# An antibody Fv against a STAS-domain protein

The target is a putative NTP binding protein from Gammaproteobacteria that contains a STAS domain.

Target sequence: MSGLNIIDKGAGHYLVEGDLTFATIDKQTVKSLSFLTAYKEITLDLGQVRNTDSAGLALMIEWIKYCRAKRTLLRFSNVPKQLLSMARLSGFDQDAHFAVHLG

Starting design: VH: QVQLVQSGAEVKKPGSSVKVSCKASGYTDDDFIIHWVRQAPGQGLEWMGVIDIGGGDTDYNQRFKGRVTITADESTSTAYMELSSLRSEDTAVYYCARRNSGVTHANYWGQGTLVTVSS VL: DIVMTQTPLSLSVTPGQPASISCRSSRSYLFSDGSTNLHWYLQKPGQSPQLLIYKVSNRFIGVPDRFSGSGSGTDFTLKISRVEAEDVGVYYCSQAFLTRTTFGQGTKLEIK

Backbone model:
Amino acid sequence: MSGLNIIDKGAGHYLVEGDLTFATIDKQTVKSLSFLTAYKEITLDLGQVRNTDSAGLALMIEWIKYCRAKRTLLRFSNVPKQLLSMARLSGFDQDAHFAVHLG
Amino acid sequence: QVQLVQSGAEVKKPGSSVKVSCKASGYTDDDFIIHWVRQAPGQGLEWMGVIDIGGGDTDYNQRFKGRVTITADESTSTAYMELSSLRSEDTAVYYCARRNSGVTHANYWGQGTLVTVSS
Amino acid sequence: DIVMTQTPLSLSVTPGQPASISCRSSRSYLFSDGSTNLHWYLQKPGQSPQLLIYKVSNRFIGVPDRFSGSGSGTDFTLKISRVEAEDVGVYYCSQAFLTRTTFGQGTKLEIK
Repeated sequence: MSGLNIIDKGAGHYLVEGDLTFATIDKQTVKSLSFLTAYKEITLDLGQVRNTDSAGLALMIEWIKYCRAKRTLLRFSNVPKQLLSMARLSGFDQDAHFAVHLG
Repeated sequence: QVQLVQSGAEVKKPGSSVKVSCKASGYTDDDFIIHWVRQAPGQGLEWMGVIDIGGGDTDYNQRFKGRVTITADESTSTAYMELSSLRSEDTAVYYCARRNSGVTHANYWGQGTLVTVSS
Repeated sequence: DIVMTQTPLSLSVTPGQPASISCRSSRSYLFSDGSTNLHWYLQKPGQSPQLLIYKVSNRFIGVPDRFSGSGSGTDFTLKISRVEAEDVGVYYCSQAFLTRTTFGQGTKLEIK
């Protein structure tokens, strides 16, 4: 069963695992943002994401906008190549959250 | 300055394929994103798809999925758009357009390539 | 996908008079930095499209200051304060949503 889980590993580090897709991202997923204020600095590790699509990128953008509004420093680690490719095609290649992973 | 030079006009029969090239010349860097846009006679602009020259990654307008293939040759700074199973309604001017890194607006456009599909 | 709707589709203007073109998107979309990627292009007769305005209100280099853009959310406007003969052509708004780009139907500007 493919799902989406965000696991608190402590000290501001979260593991995102499963599928980051239209199938797993629903209205509640988009609205469940409060974990991003639990620490001043958040790292979201995407290394256990199996499948992703444009909904995954859209959710990452919502996370970025929310953290900016809350003044939380957000970083991504182990970003899948699929998401980086979509980010570049979408014009996010100069955004610091993606640029550090691009070339 | 950057110039986008497209291949010449084509006359094609229904059922065949066409491949249009778009070569970037002048000053260019590694950050090279090309969009393809067509315009049927008397009609508006229609987005067909996009390619990242460096990695070859693409996305397409679903209307054309299955018939359009966008490719690139990074060594020559050239993008290609191939449209298969041509129909008369595919008669249009085909444009390539380039955008700079970090933005979504196209600031360089090719001269256009007329593709005429007729029996 | 975002649907872009322009009004009017055709506009005939006396030289020296103002012109206004409306662009409505089917939904609001903000980029990662909070900006809106709503752009305006002009296609003069027999030419390729050329960029006029990017990100709602920014004039591209070389574009006269008689052109201005405004708007937010789903409603955007291109204005020409004083139309000149060289402004003849078809005006397109566009918006990018992630990897995809959508154009409005176009507004043909003519001089009467």

The binder's heavy chain (HC) grips target Ser85, Arg88 and Leu89 on a helix, and Asp93 and Gln94 in the following loop. Its light chain (LC) reaches from target Leu89 to the helix bearing Leu57, Ile61 and Lys65. Numbering is sequential along each chain, and residues without HC or LC belong to the target.

All structures and outcomes are computed predictions, not measurements. Each mutant is compared with the working design, the best so far.

## HC CDR3 and its surroundings

Is the mutant with HC arginine 99 to lysine and HC valine 103 to leucine likely to gain or lose affinity?

Prediction: Likely to lose a great deal. HC Arg99 in CDR3 hydrogen-bonds to the backbone of Arg88 and Leu89, while HC Val103 only grazes Gly91. The mutant has no reliable pose. Lysine keeps the charge but may miss arginine's broad hydrogen-bonding head.

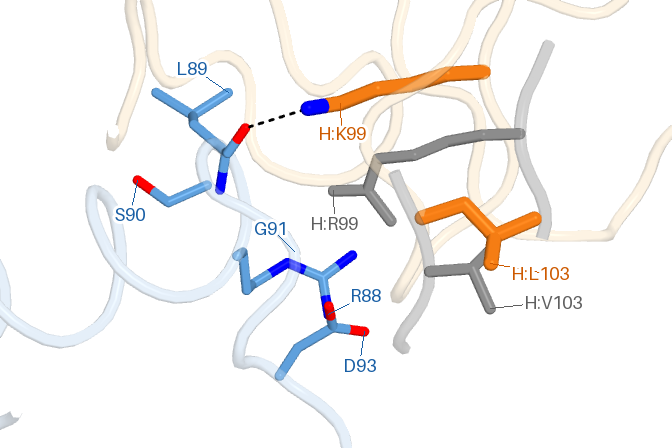
HC arginine 99 to lysine and valine 103 to leucine near target Arg88, Leu89 and Asp93, with old side chains gray, new ones orange and target residues blue. Dashes in these pictures mark polar contacts in a single prediction; a bond that most other predictions lack is treated as absent in the text.

Will HC arginine 99 to leucine with LC serine 32 to isoleucine bind the target worse?

Prediction: Yes, far worse. LC Ser32 in CDR1 rests against Ile61 and Phe92 and hydrogen-bonds to Asp95 and, through its backbone, Arg68. Neither new side chain can hydrogen-bond, a plausible cost, though the mutant's placement is too uncertain to tell.

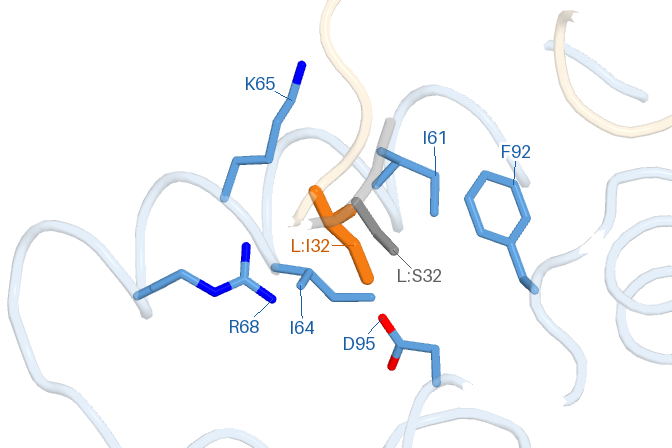
LC serine 32 to isoleucine, laid onto the earlier pose, near target Ile61, Arg68, Phe92 and Asp95.

Would HC phenylalanine 32 to lysine with HC valine 103 to glutamine be preferred over the working design?

Prediction: Yes, it should bind better, and it becomes the working design. HC position 32 in CDR1 has no lasting target contact before or after, and HC Gln103 skims Gly91 as valine did. These contacts do not explain the gain.

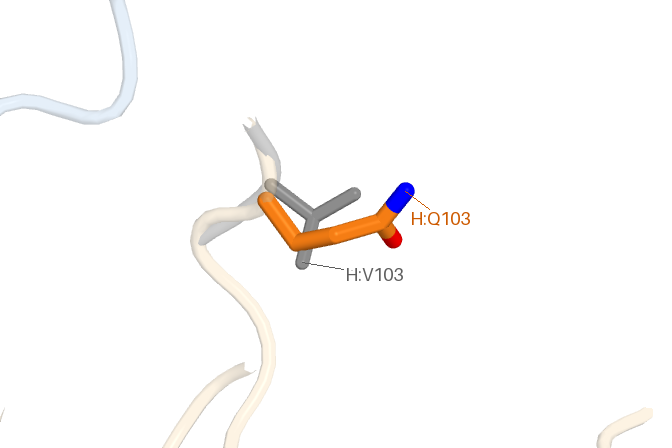
HC valine 103 to glutamine, with no target residue close enough to draw.

## HC CDR2 and LC CDR1

Does HC aspartate 52 to glutamate with LC leucine 30 to phenylalanine weaken or strengthen the association?

Prediction: It weakens it. HC Glu52 in CDR2 keeps the salt bridge to Arg88 and adds packing, but LC Phe30 gives up leucine's backbone hydrogen bond to Lys65. The working design's salt bridge from HC Arg99 to Asp93 also goes. The larger side chains may nudge the loops out of register.

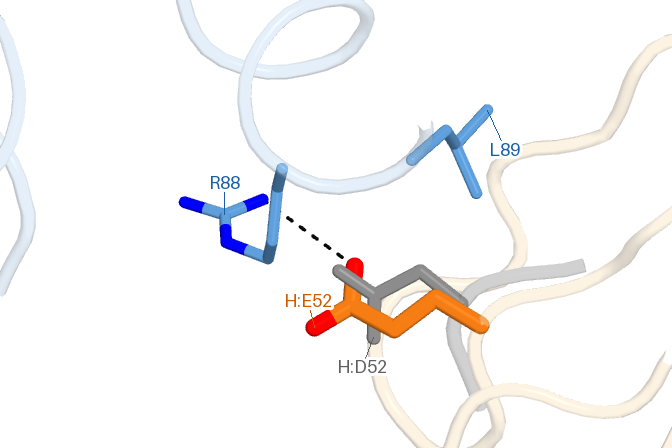
HC aspartate 52 to glutamate beside target Arg88 and Leu89.

Is LC serine 32 to aspartate with LC aspartate 33 to phenylalanine likely to gain or lose affinity?

Prediction: Likely to gain, and both replacements are kept. The pose shifts. LC Asp32 leaves serine's partners and hydrogen-bonds through its backbone to Glu62 and Lys65. LC Phe33 packs against Ala58, Ile61 and Glu62, where aspartate only brushed Arg68. LC Leu30 trades Lys65 for Ile25, Asp26 and Lys27. Covering more nonpolar surface probably helps, though neither replacement is tested alone.

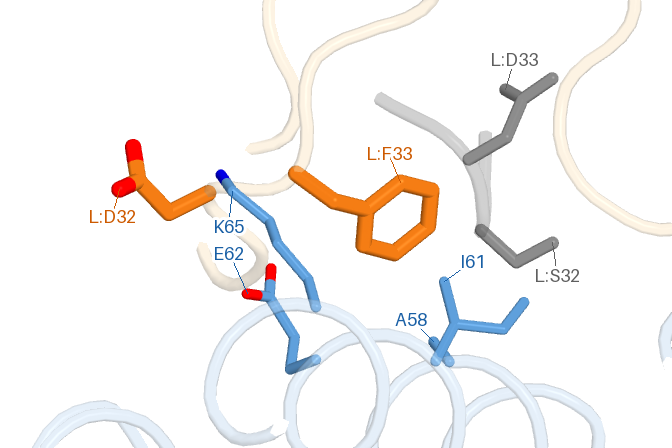
LC serine 32 to aspartate and aspartate 33 to phenylalanine by target Ala58, Ile61, Glu62 and Lys65, with the old binder laid onto the new pose.

## Around target Ser90 and Asp93

Will HC aspartate 30 to threonine with HC serine 101 to threonine bind worse?

Prediction: Yes, worse. HC position 30 stays clear of the target. HC Ser101 hydrogen-bonds to Asp93 and Gln94, whereas threonine merely leans on Gln94. Its extra methyl group may fit this polar spot poorly.

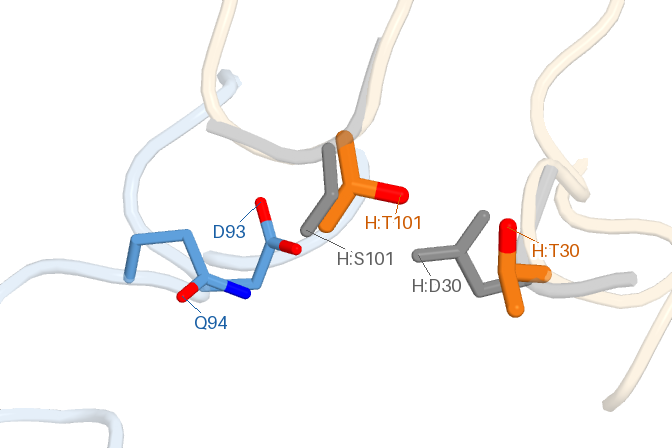
HC serine 101 to threonine and aspartate 30 to threonine, with target Asp93 and Gln94.

Would HC isoleucine 34 to leucine with HC serine 101 to threonine be preferred?

Prediction: No, the working design should bind far better. HC position 34 makes no steady contact, and HC Thr101 now hardly reaches Asp93 or Gln94. Asp93 also loses its salt bridge with HC Arg99 and its bond to the HC Gly102 backbone, and LC Leu98 releases Ser90. The deeper loss suggests that the partner replacement matters too.

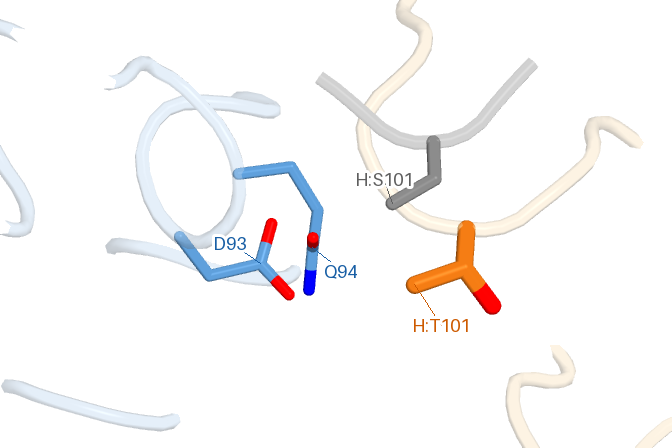
HC serine 101 to threonine near target Asp93 and Gln94.

Does LC phenylalanine 31 to tyrosine with LC threonine 99 to aspartate weaken or strengthen the association?

Prediction: It weakens it greatly, leaving no dependable pose. LC Phe31 sits among Ile25, Val30, Ala55, Ala58, Leu59 and Glu62. LC Thr99 in CDR3 lies against Met86 and Leu89, its backbone bonded to Ser90. Burying a hydroxyl or a charge in these largely nonpolar places is probably costly.

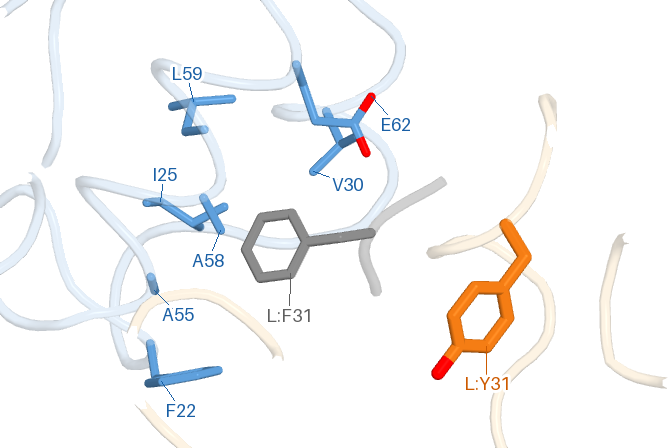
LC phenylalanine 31 to tyrosine, laid onto the earlier pose, among target Ile25, Val30, Ala58 and Leu59.

Is HC arginine 99 to lysine with HC glutamine 103 to lysine likely to gain or lose affinity?

Prediction: Likely to lose heavily. HC Lys99 keeps neither arginine's bonds to the Arg88 and Leu89 backbone nor its salt bridge to Asp93. HC Lys103, like glutamine, just grazes Gly91. Positive charge alone seems insufficient at HC position 99.

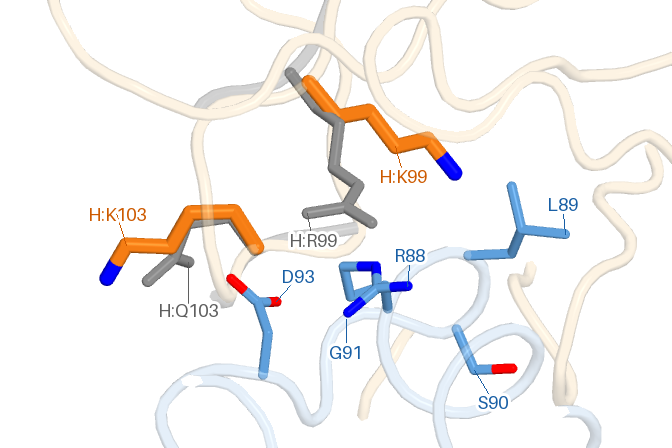
HC arginine 99 to lysine and glutamine 103 to lysine near target Arg88, Leu89, Gly91 and Asp93.

Will HC arginine 99 to tyrosine with LC threonine 99 to valine bind worse?

Prediction: Yes, much worse. HC Tyr99 finds no stable partner. LC Val99 touches Leu89 and Ser90 but loses Met86 and the backbone hydrogen bond. Arg88 switches its salt bridge from HC Asp52 to HC Asp57, and HC Ser101 loses its hydrogen bonds. Removing arginine is again the likely main cause.

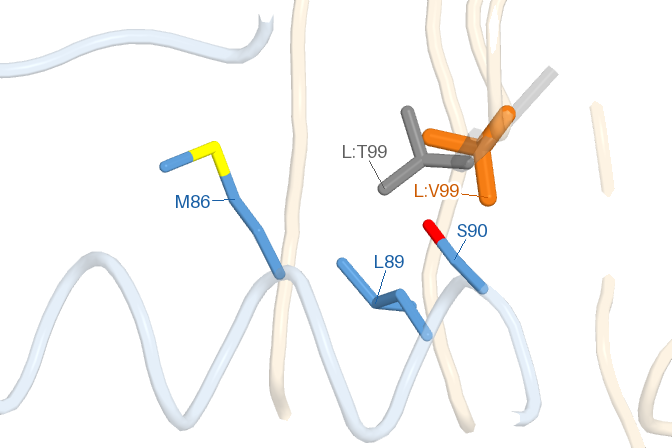
LC threonine 99 to valine beside target Met86, Leu89 and Ser90.

## Target Arg88 and the Lys27 region

Would HC aspartate 52 to serine with LC tyrosine 29 to aspartate be preferred?

Prediction: No, the working design should bind better. HC Ser52 cannot form the Arg88 salt bridge, and LC Asp29 scarcely meets Lys27, against which tyrosine packed. The link from HC Arg99 to Asp93 also breaks. Both new side chains may be too short, even though aspartate complements lysine's charge.

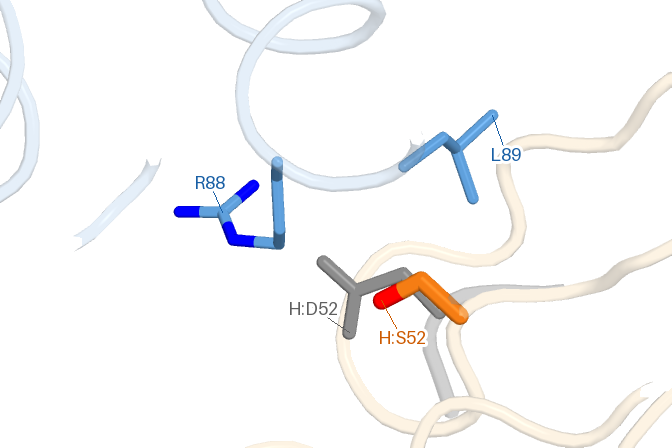
HC aspartate 52 to serine near target Arg88 and Leu89.

Does HC aspartate 52 to leucine with LC phenylalanine 33 to leucine weaken or strengthen the association?

Prediction: It weakens it sharply. HC Leu52 offers Arg88 no countercharge and hardly reaches it. LC Leu33 keeps Ile61 but swaps Ala58 and Glu62 for Ile64, Phe92 and Asp95, while LC Leu30 leaves Ile25 and Asp26. The aromatic ring may help hold LC CDR1 in place.

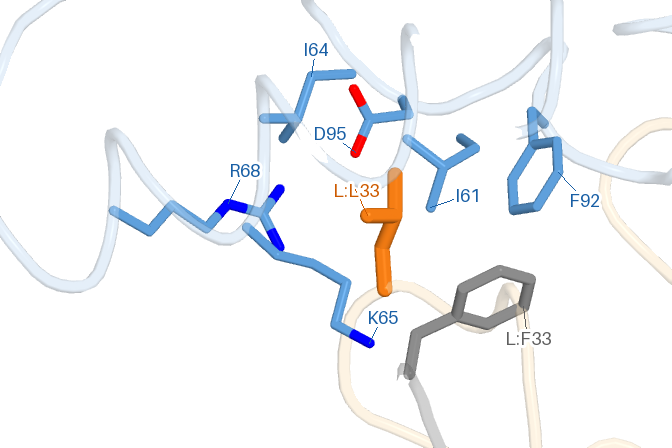
LC phenylalanine 33 to leucine near target Ile61, Ile64, Phe92 and Asp95, with the old binder laid onto the new pose.

Is HC glycine 102 to alanine with LC leucine 30 to phenylalanine likely to gain or lose affinity?

Prediction: Likely to lose substantially. HC Ala102 rests on Gln94 without glycine's backbone bond to Asp93, which HC Arg99 and HC Ser101 also release. LC Phe30 retains Asp26, Lys27 and Val30, but it and LC Phe31 lose Ile25. Added bulk may distort either loop.

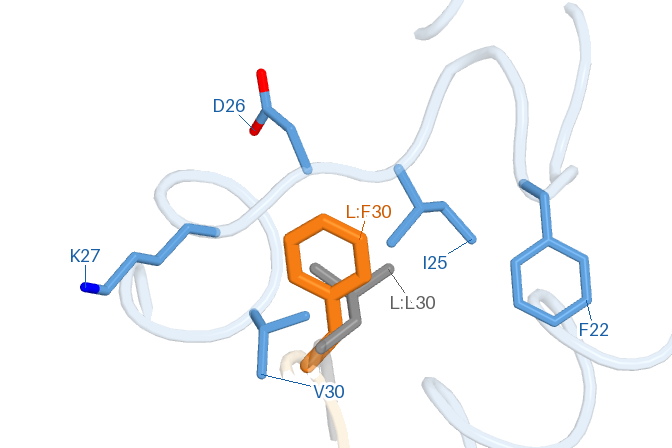
LC leucine 30 to phenylalanine by target Ile25, Asp26, Lys27 and Val30.

## Along target Ser85 to Phe92

Will HC aspartate 57 to arginine with LC leucine 98 to glutamine bind worse?

Prediction: Yes, far worse, with no trustworthy pose. HC Asp57 in CDR2 touches and hydrogen-bonds to Ser85. LC Leu98 nestles against Ser54, Leu57 and Ala58, its backbone bonded to Ser90. Arginine might repel nearby Arg88, and glutamine may be too polar for leucine's seat.

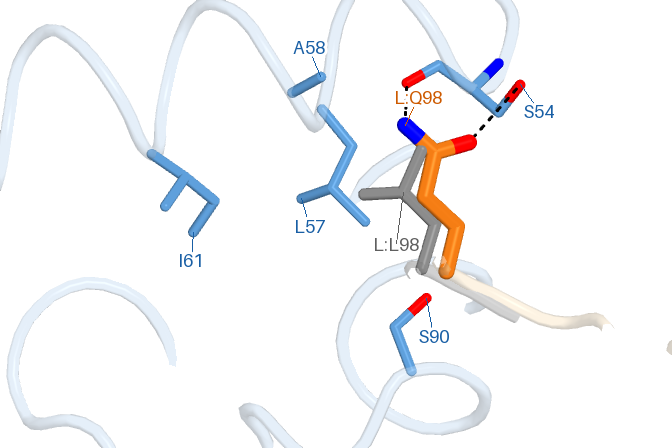
LC leucine 98 to glutamine among target Ser54, Leu57, Ala58 and Ser90.

Would HC threonine 104 to phenylalanine with LC glycine 34 to serine be preferred?

Prediction: No, the working design should bind much better. HC Phe104 presses on Ser90, Gly91 and Phe92, where threonine made only glancing contact, and LC Ser34 newly brushes Lys65. However, HC Ser101 and HC Gly102 lose their bonds to Asp93, and LC Leu98 its bond to Ser90. The ring may wedge the partners apart.

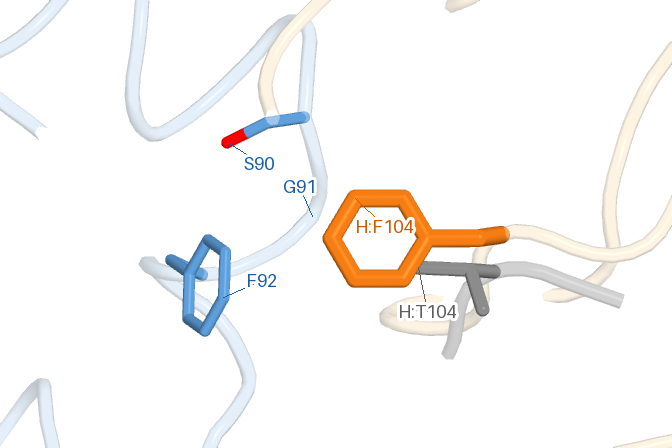
HC threonine 104 to phenylalanine against target Ser90, Gly91 and Phe92.

Does HC aspartate 57 to serine with HC alanine 106 to leucine weaken or strengthen the association?

Prediction: It strengthens it, and both replacements are kept. HC Ser57 retains the Ser85 hydrogen bond with less packing, and HC position 106 remains out of contact. HC Arg99 loses its bond to Leu89, and HC Ser101 trades its hydrogen bonds for packing on Gln94, so those bonds appear dispensable. The contacts leave the gain unexplained.

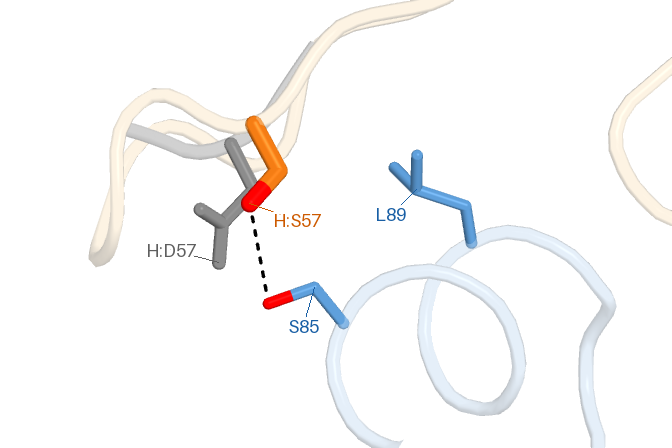
HC aspartate 57 to serine near target Ser85 and Leu89.

## What this target wants from a binder

The best design carries HC Lys32, Ser57, Gln103 and Leu106 with LC Asp32 and Phe33. Its modelled interface is confident, and it is predicted to bind far better than the start.

Final design: VH: QVQLVQSGAEVKKPGSSVKVSCKASGYTDDDKIIHWVRQAPGQGLEWMGVIDIGGGSTDYNQRFKGRVTITADESTSTAYMELSSLRSEDTAVYYCARRNSGQTHLNYWGQGTLVTVSS VL: DIVMTQTPLSLSVTPGQPASISCRSSRSYLFDFGSTNLHWYLQKPGQSPQLLIYKVSNRFIGVPDRFSGSGSGTDFTLKISRVEAEDVGVYYCSQAFLTRTTFGQGTKLEIK

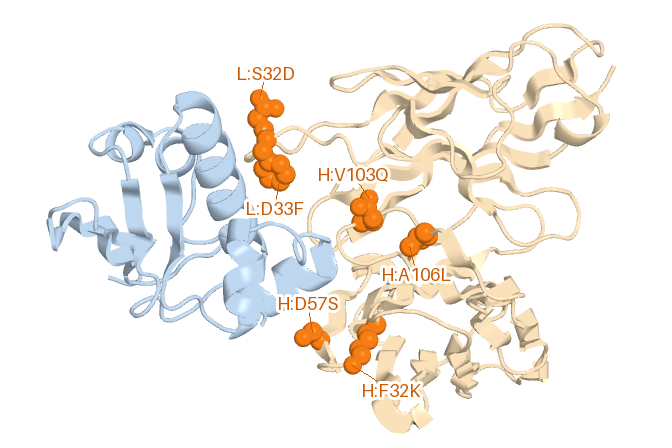
The final complex, with the target pale blue, the binder pale orange and side chains that differ from the start as orange spheres.

Replacements always come in pairs here, so single-position preferences are inferences. On the HC, the predictions favor Arg99 joining the Arg88 backbone and Asp93, Asp52 pairing with Arg88, and a small polar residue at 57 for Ser85. They also favor a compact CDR3 tip, with HC Ser101 beside Gln94 and the HC Gly102 backbone bonded to Asp93.

On the LC, they favor nonpolar and aromatic cover: Tyr29 and Leu30 around target Lys27, Phe31 and Phe33 around target Ala58, and Leu98 on target Leu57. LC Thr99 covers Met86 and Leu89, while backbone hydrogen bonds from LC Asp32 and LC CDR3 secure Glu62, Lys65 and Ser90.

The predictions argue against replacing HC Arg99 or HC Asp52, adding polarity at LC positions 31, 98 and 99, and adding bulk at LC position 30 or HC positions 101, 102 and 104.